Client: The target is a peptidase S24/S26A/S26B/S26C domain-containing protein from a Gammaproteobacteria bacterium: MQKDFDKGGCEARAPYVLMVQGDIMEPEFQDGAVIIVDPALPHTHGAYVVADYEGETYFRLFELRDNQMWLVATNKKHVDIEIISQLEVRGVVTQQARSRKLGIKKARHYIKGYEESIAEKEN

The starting design is an 88-residue minibinder: SDSAVQDIPSLLAELEEMENDFLDALEYLKENASESERESNRLRRESLREFFRMIREIVERAGSGSPEVREFVKSLIREFVNFPVDAQ

Computed backbone of the complex, before any changes:
Amino acid sequence: MQKDFDKGGCEARAPYVLMVQGDIMEPEFQDGAVIIVDPALPHTHGAYVVADYEGETYFRLFELRDNQMWLVATNKKHVDIEIISQLEVRGVVTQQARSRKLGIKKARHYIKGYEESIAEKEN
Amino acid sequence: SDSAVQDIPSLLAELEEMENDFLDALEYLKENASESERESNRLRRESLREFFRMIREIVERAGSGSPEVREFVKSLIREFVNFPVDAQ
């Protein structure tokens, strides 16, 4: 059963934490990986995104291919999704957190200069 | 015969690691948050701790770390942690 997040959109402007489900984004993101998502960042080519498309929520690599948008699975056992209707991006993944479960000893950062930019905004 | 007993400690250890990984990420967000975001993060952390307490109780009552119990608790965890953190 899916929840409707429409009225929470404005209130979900701060970064938040999600847990990766399944193997679709291996090898970089394994099942149970902890990711931080920033809803205020623009989705650009090469960004990892969390997005709603045709009633489903996806964690994928966002790519532009000849001006066509794609939600790409980095695990090639899974198919890429061509975006031909409304795409609703919830946010951009800024890091994969440390994980005892997965043996990840240091956070992995995906947005250059991000941590510095949010520290400057706080003052 | 000992398989079900071994499965319980393994499942509880996995659950503890998952909880701690998520709490560590929430702590990172707290350190970089505005005043209003810090309160929301505090509520999120409290909610997460209570949720995992309930999950451990489910495992205790089931008395098993079987594949069926693992899949059930993992499905509950996925539904909980992947909702928006925006509290009403």

Where does it sit?

Consultant: Its first helix lies across target V17, M19, V34 and I36, with acidic side chains reaching target R100 and K101. Its third helix meets target L18 and Q21. All structures and outcomes here are computed, and none has been confirmed by experiment.

Client: What do the binder mutations L29→M and V81→K do?

Consultant: L29 rests against target P15, Y16, V17 and I36, while V81 grazes target V17, L18 and M19. Predicted affinity falls sharply, and no reliable pose emerges. Lysine's charge may suit that greasy surface poorly, though either mutation could be responsible.

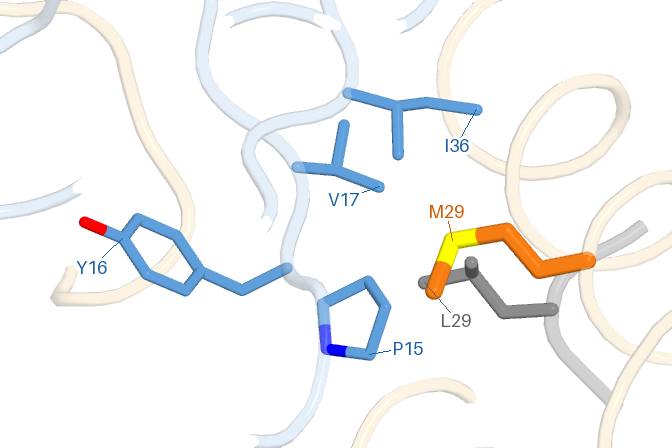
L29→M near target P15, Y16, V17 and I36, with the old side chain gray, the new one orange and target residues blue. In every panel, a dashed line is a polar contact in that particular model; the description keeps to bonds found in a majority of the models.

Client: And N41→Y?

Consultant: N41, in the second helix, has no lasting hold on the target. Predicted affinity rises greatly, making this the reference, our best design so far. Tyrosine hydrogen-bonds to the backbone of target P15, probably because it reaches farther than asparagine. The pose shifts, settling binder V81 onto target L18 and drawing binder L29 off target V17.

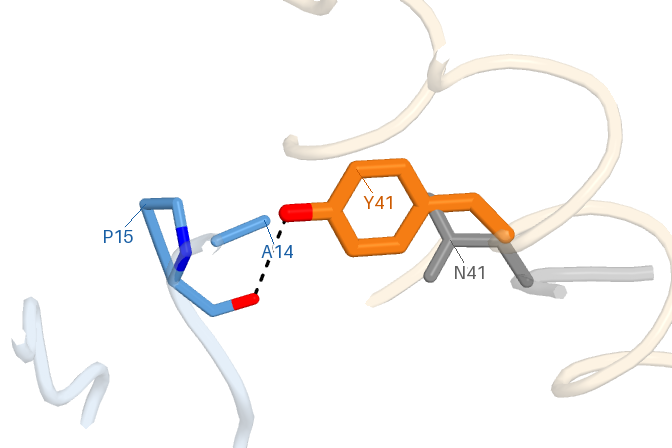
N41→Y beside target A14 and P15.

Client: Next, L26→T with V81→R?

Consultant: L26, in the first helix, touches target V17, and V81 touches target L18. This round brings a steep fall in predicted affinity. Threonine keeps its contact, but arginine finds no steady partner, and the binder moves, breaking its D21 salt bridge to target R100. Both mutations sacrifice hydrophobic character, a plausible cause.

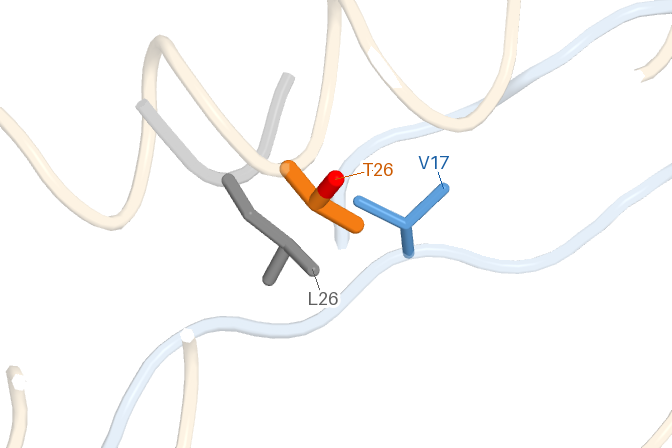
L26→T beside target V17.

Client: What about L26→V and L29→Y?

Consultant: These leucines cover target V17 and the neighboring patch of P15, Y16 and I36, respectively. Predicted affinity falls far below the reference, with no dependable placement. Valine may be too short or tyrosine too bulky.

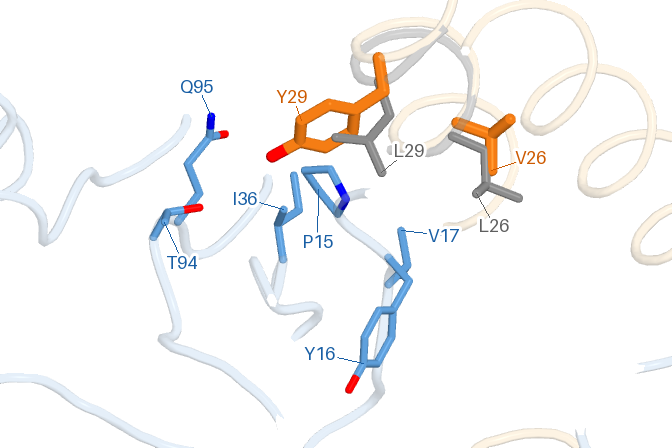
L29→Y and L26→V laid onto the earlier pose, near target P15, Y16, V17 and I36.

Client: How about D86→E and A87→V in the tail?

Consultant: Both original residues brush target Q21, and D86 also skims target T57. Predicted affinity rises, and this becomes the reference. E86 only grazes target T57, but V87 nestles against target Y58 and F59. Binder Q88 now pairs backbone to backbone with target T57 and F59, and its backbone bonds to target R60. Valine favors extended chains and may help the tail join that strand, although its effect isn't isolated.

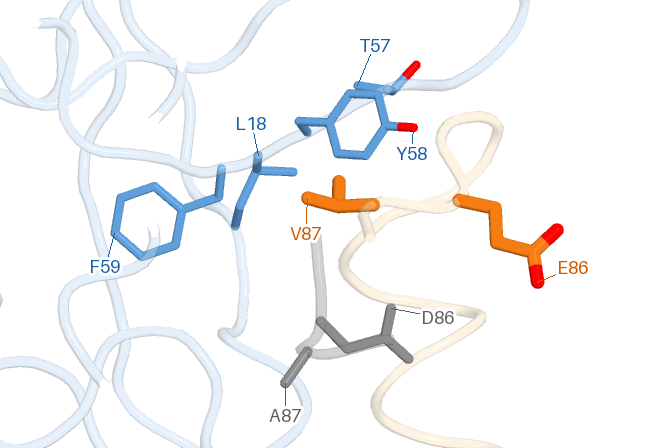
A87→V and D86→E near target L18, T57, Y58 and F59, with the old binder laid onto the new pose.

Client: Suppose we take L29→G and Y41→F?

Consultant: L29 lies on target P15, Y16 and I36, and Y41 bonds to the target P15 backbone. Predicted affinity falls heavily, leaving the pose uncertain. Glycine has no side chain to pack and phenylalanine lacks the hydroxyl, so either loss could explain it.

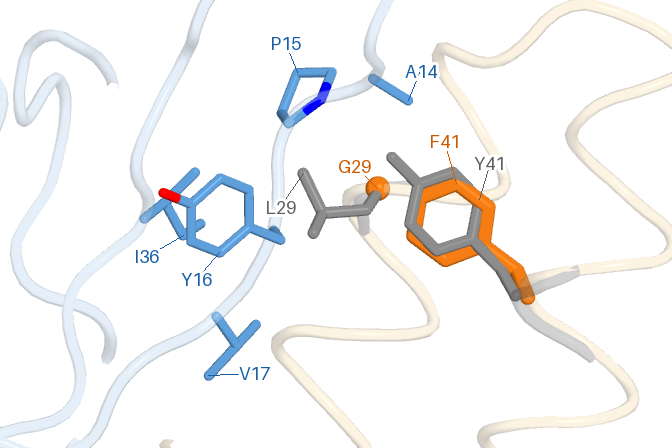
L29→G and Y41→F overlaid on the earlier pose, near target A14, P15, Y16, V17 and I36.

Client: And E31→D?

Consultant: Binder E31, in the first helix, makes no consistent target contact. Predicted affinity holds steady, so the reference stays. Aspartate makes none either, which probably explains the tolerance.

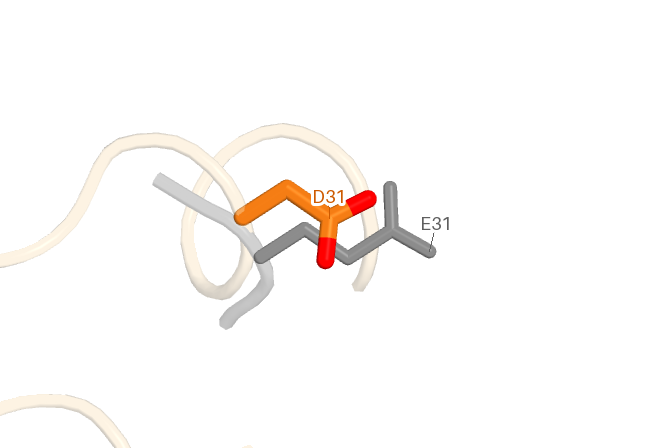
E31→D, with no target residue close enough to draw.

Client: What happens with E14→D and D24→S?

Consultant: These first-helix acids form salt bridges, E14 with target K101 and D24 with target R100. Predicted affinity is about the same, and neither mutation is kept. D14 preserves its bridge, while S24 merely brushes target R98. Binder E17 picks up a bridge to target R100, perhaps compensating.

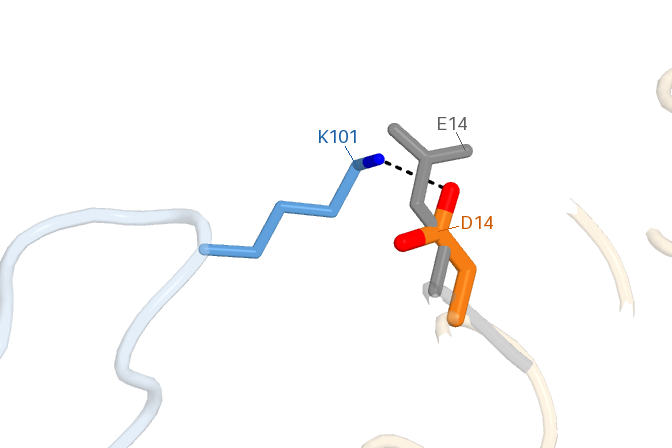
E14→D beside target K101.

Client: L29→M together with V87→N?

Consultant: L29 sits on target P15, Y16 and I36, and V87 on target Y58 and F59. There is a large fall in predicted affinity. Methionine still packs, trading target Y16 for V17, but asparagine loses its grip and binder Q88 stops pairing with target T57. A polar residue probably suits those aromatic rings poorly, though methionine may contribute.

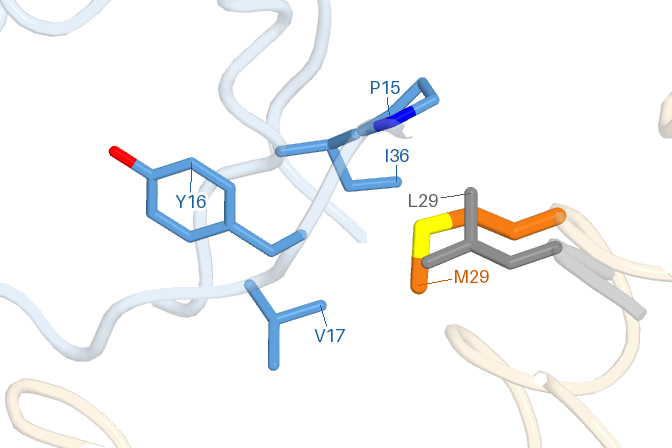
L29→M near target P15, Y16, V17 and I36.

Client: What of D21→R and Q88→T?

Consultant: Binder D21 touches target S99 and holds target R100 through a salt bridge and a backbone hydrogen bond. Q88, besides its backbone bonds, meets target E56 and Y58. Predicted affinity falls markedly. In a shifted pose, R21 bonds to target S99 and the G32 backbone, while T88 and the nearby tail let go. Charge reversal beside target R100 and the released tail are both plausible causes.

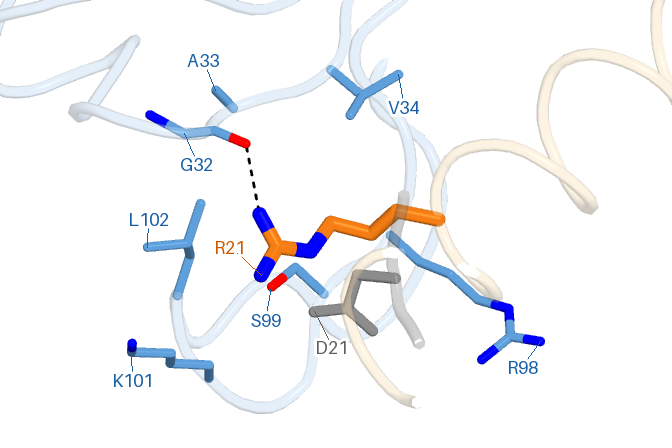
D21→R near target G32, V34, S99 and K101.

Client: And E37→Y?

Consultant: E37, in the second helix, leans on target A14. Predicted affinity barely moves, and the reference stands. Tyrosine keeps that contact and adds a hydrogen bond to the target A12 backbone, so an extra bond doesn't guarantee a gain.

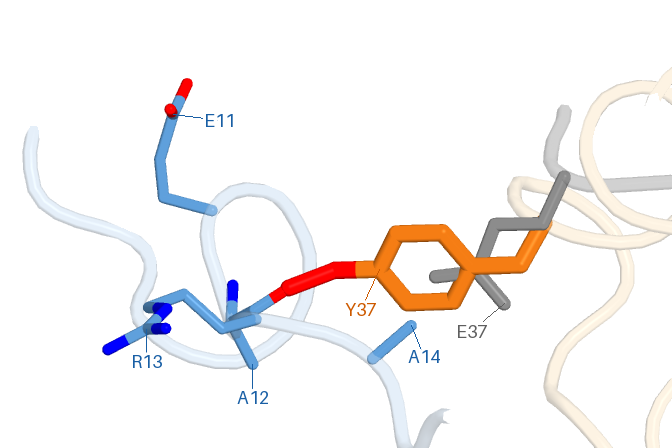
E37→Y beside target E11, A12, R13 and A14.

Client: How do A25→D and E37→A fare?

Consultant: A25, in the first helix, lightly touches target V17, V34 and A97, while E37 meets target A14. Down goes predicted affinity, a long way, and no convincing complex forms. Burying a charge among those nonpolar residues is the likelier problem, but the shortened side chain at binder position 37 could matter too.

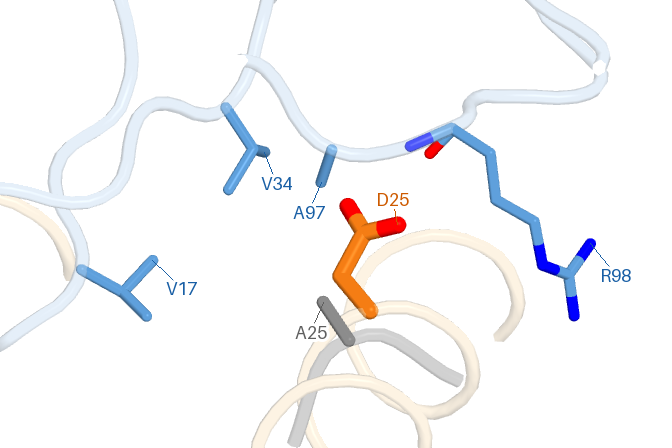
A25→D near target V17, V34, A97 and R98.

Client: What about D21→Y alone?

Consultant: D21 lies against target S99 and R100, salt-bridging the latter. Predicted affinity falls sharply. Tyrosine packs along target R98, S99 and R100 and keeps the backbone hydrogen bond, but cannot form the bridge. That suggests a small acid matters here, even though binder E17 gains its own bridge to target R100.

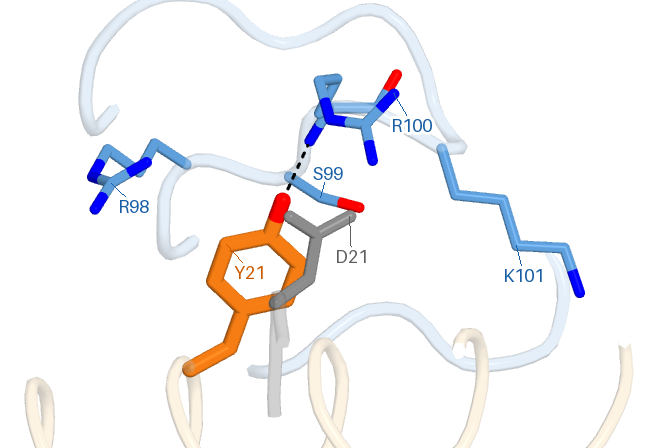
D21→Y beside target R98, S99, R100 and K101.

Client: And E16→Q?

Consultant: E16, in the first helix, has no regular target partner. Predicted affinity is essentially unchanged, so E16 stays. Glutamine also remains clear of the target, suggesting this charge matters little.

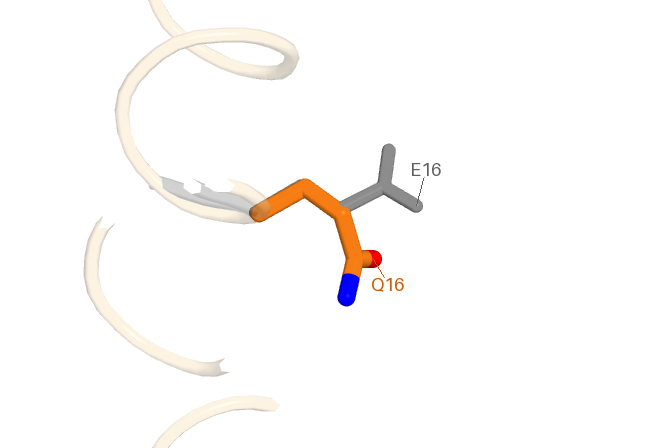
E16→Q, with no target residue near enough to show.

Client: K30→R with S40→G?

Consultant: Neither K30 in the first helix nor S40 in the second engages the target consistently. The pair leaves predicted affinity level and isn't carried forward. The replacements likewise stay out of the interface, presumably why little changes.

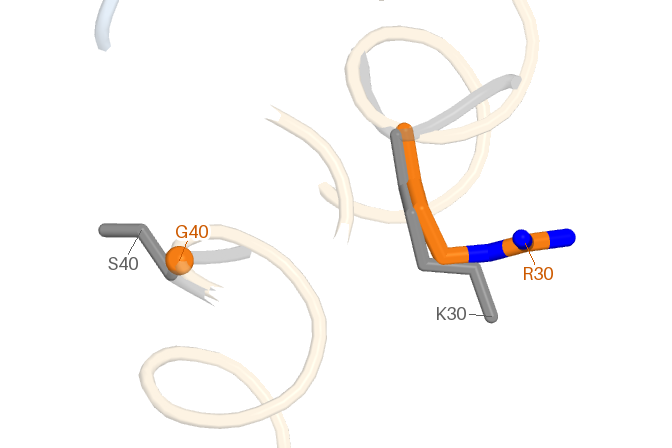
K30→R and S40→G, with no target residue within drawing range.

Client: And E17→D with L29→S?

Consultant: Binder E17 rests on target R100, and L29 on target P15, Y16 and I36. Predicted affinity falls steeply, and the binder's position becomes unclear. Small, polar serine probably leaves that patch poorly covered, though the shorter acid may share the blame.

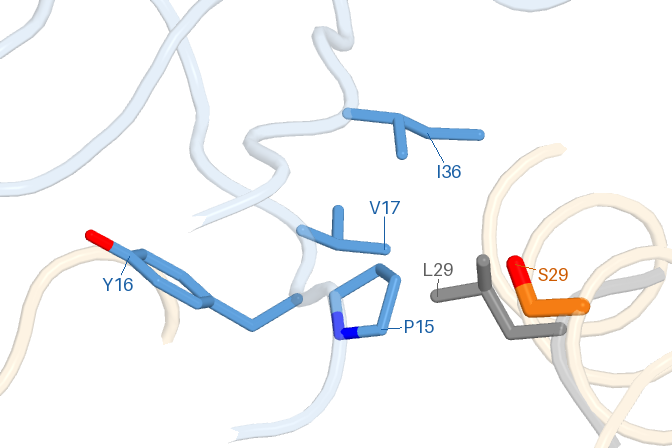
L29→S superimposed on the earlier pose, near target P15, Y16, V17 and I36.

Client: Which design comes out best?

Consultant: The one carrying N41→Y, D86→E and A87→V, with a confidently modelled interface and predicted affinity far above the start: SDSAVQDIPSLLAELEEMENDFLDALEYLKENASESERESYRLRRESLREFFRMIREIVERAGSGSPEVREFVKSLIREFVNFPVEVQ

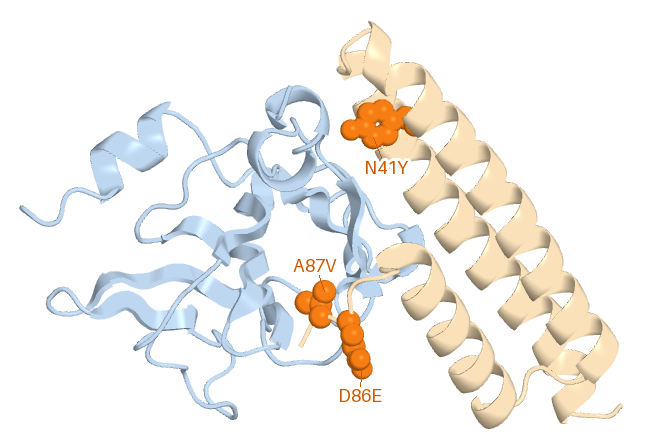
The final complex, with the target pale blue, the binder pale orange and side chains differing from the start as orange spheres.

Client: So what does this target want?

Consultant: The predictions favor a hydrophobic center: binder F22, L26 and L29 over target P15, Y16, V17, M19, V34 and I36, with little A25 alongside and binder V81 on target L18 and M19. Around it, they favor binder Y41 reaching the target P15 backbone, acidic binder D21 facing target R100, and a tail whose V87 covers target Y58 and F59 while Q88 pairs with that strand.

They argue against charges at binder positions 25 and 81, losing the acid at 21, a polar residue at 87, or replacing L29, although only D21→Y among those was tested alone. Binder positions 14, 16, 24, 30, 31 and 40 tolerate the mutations tried, and 37 accepts tyrosine.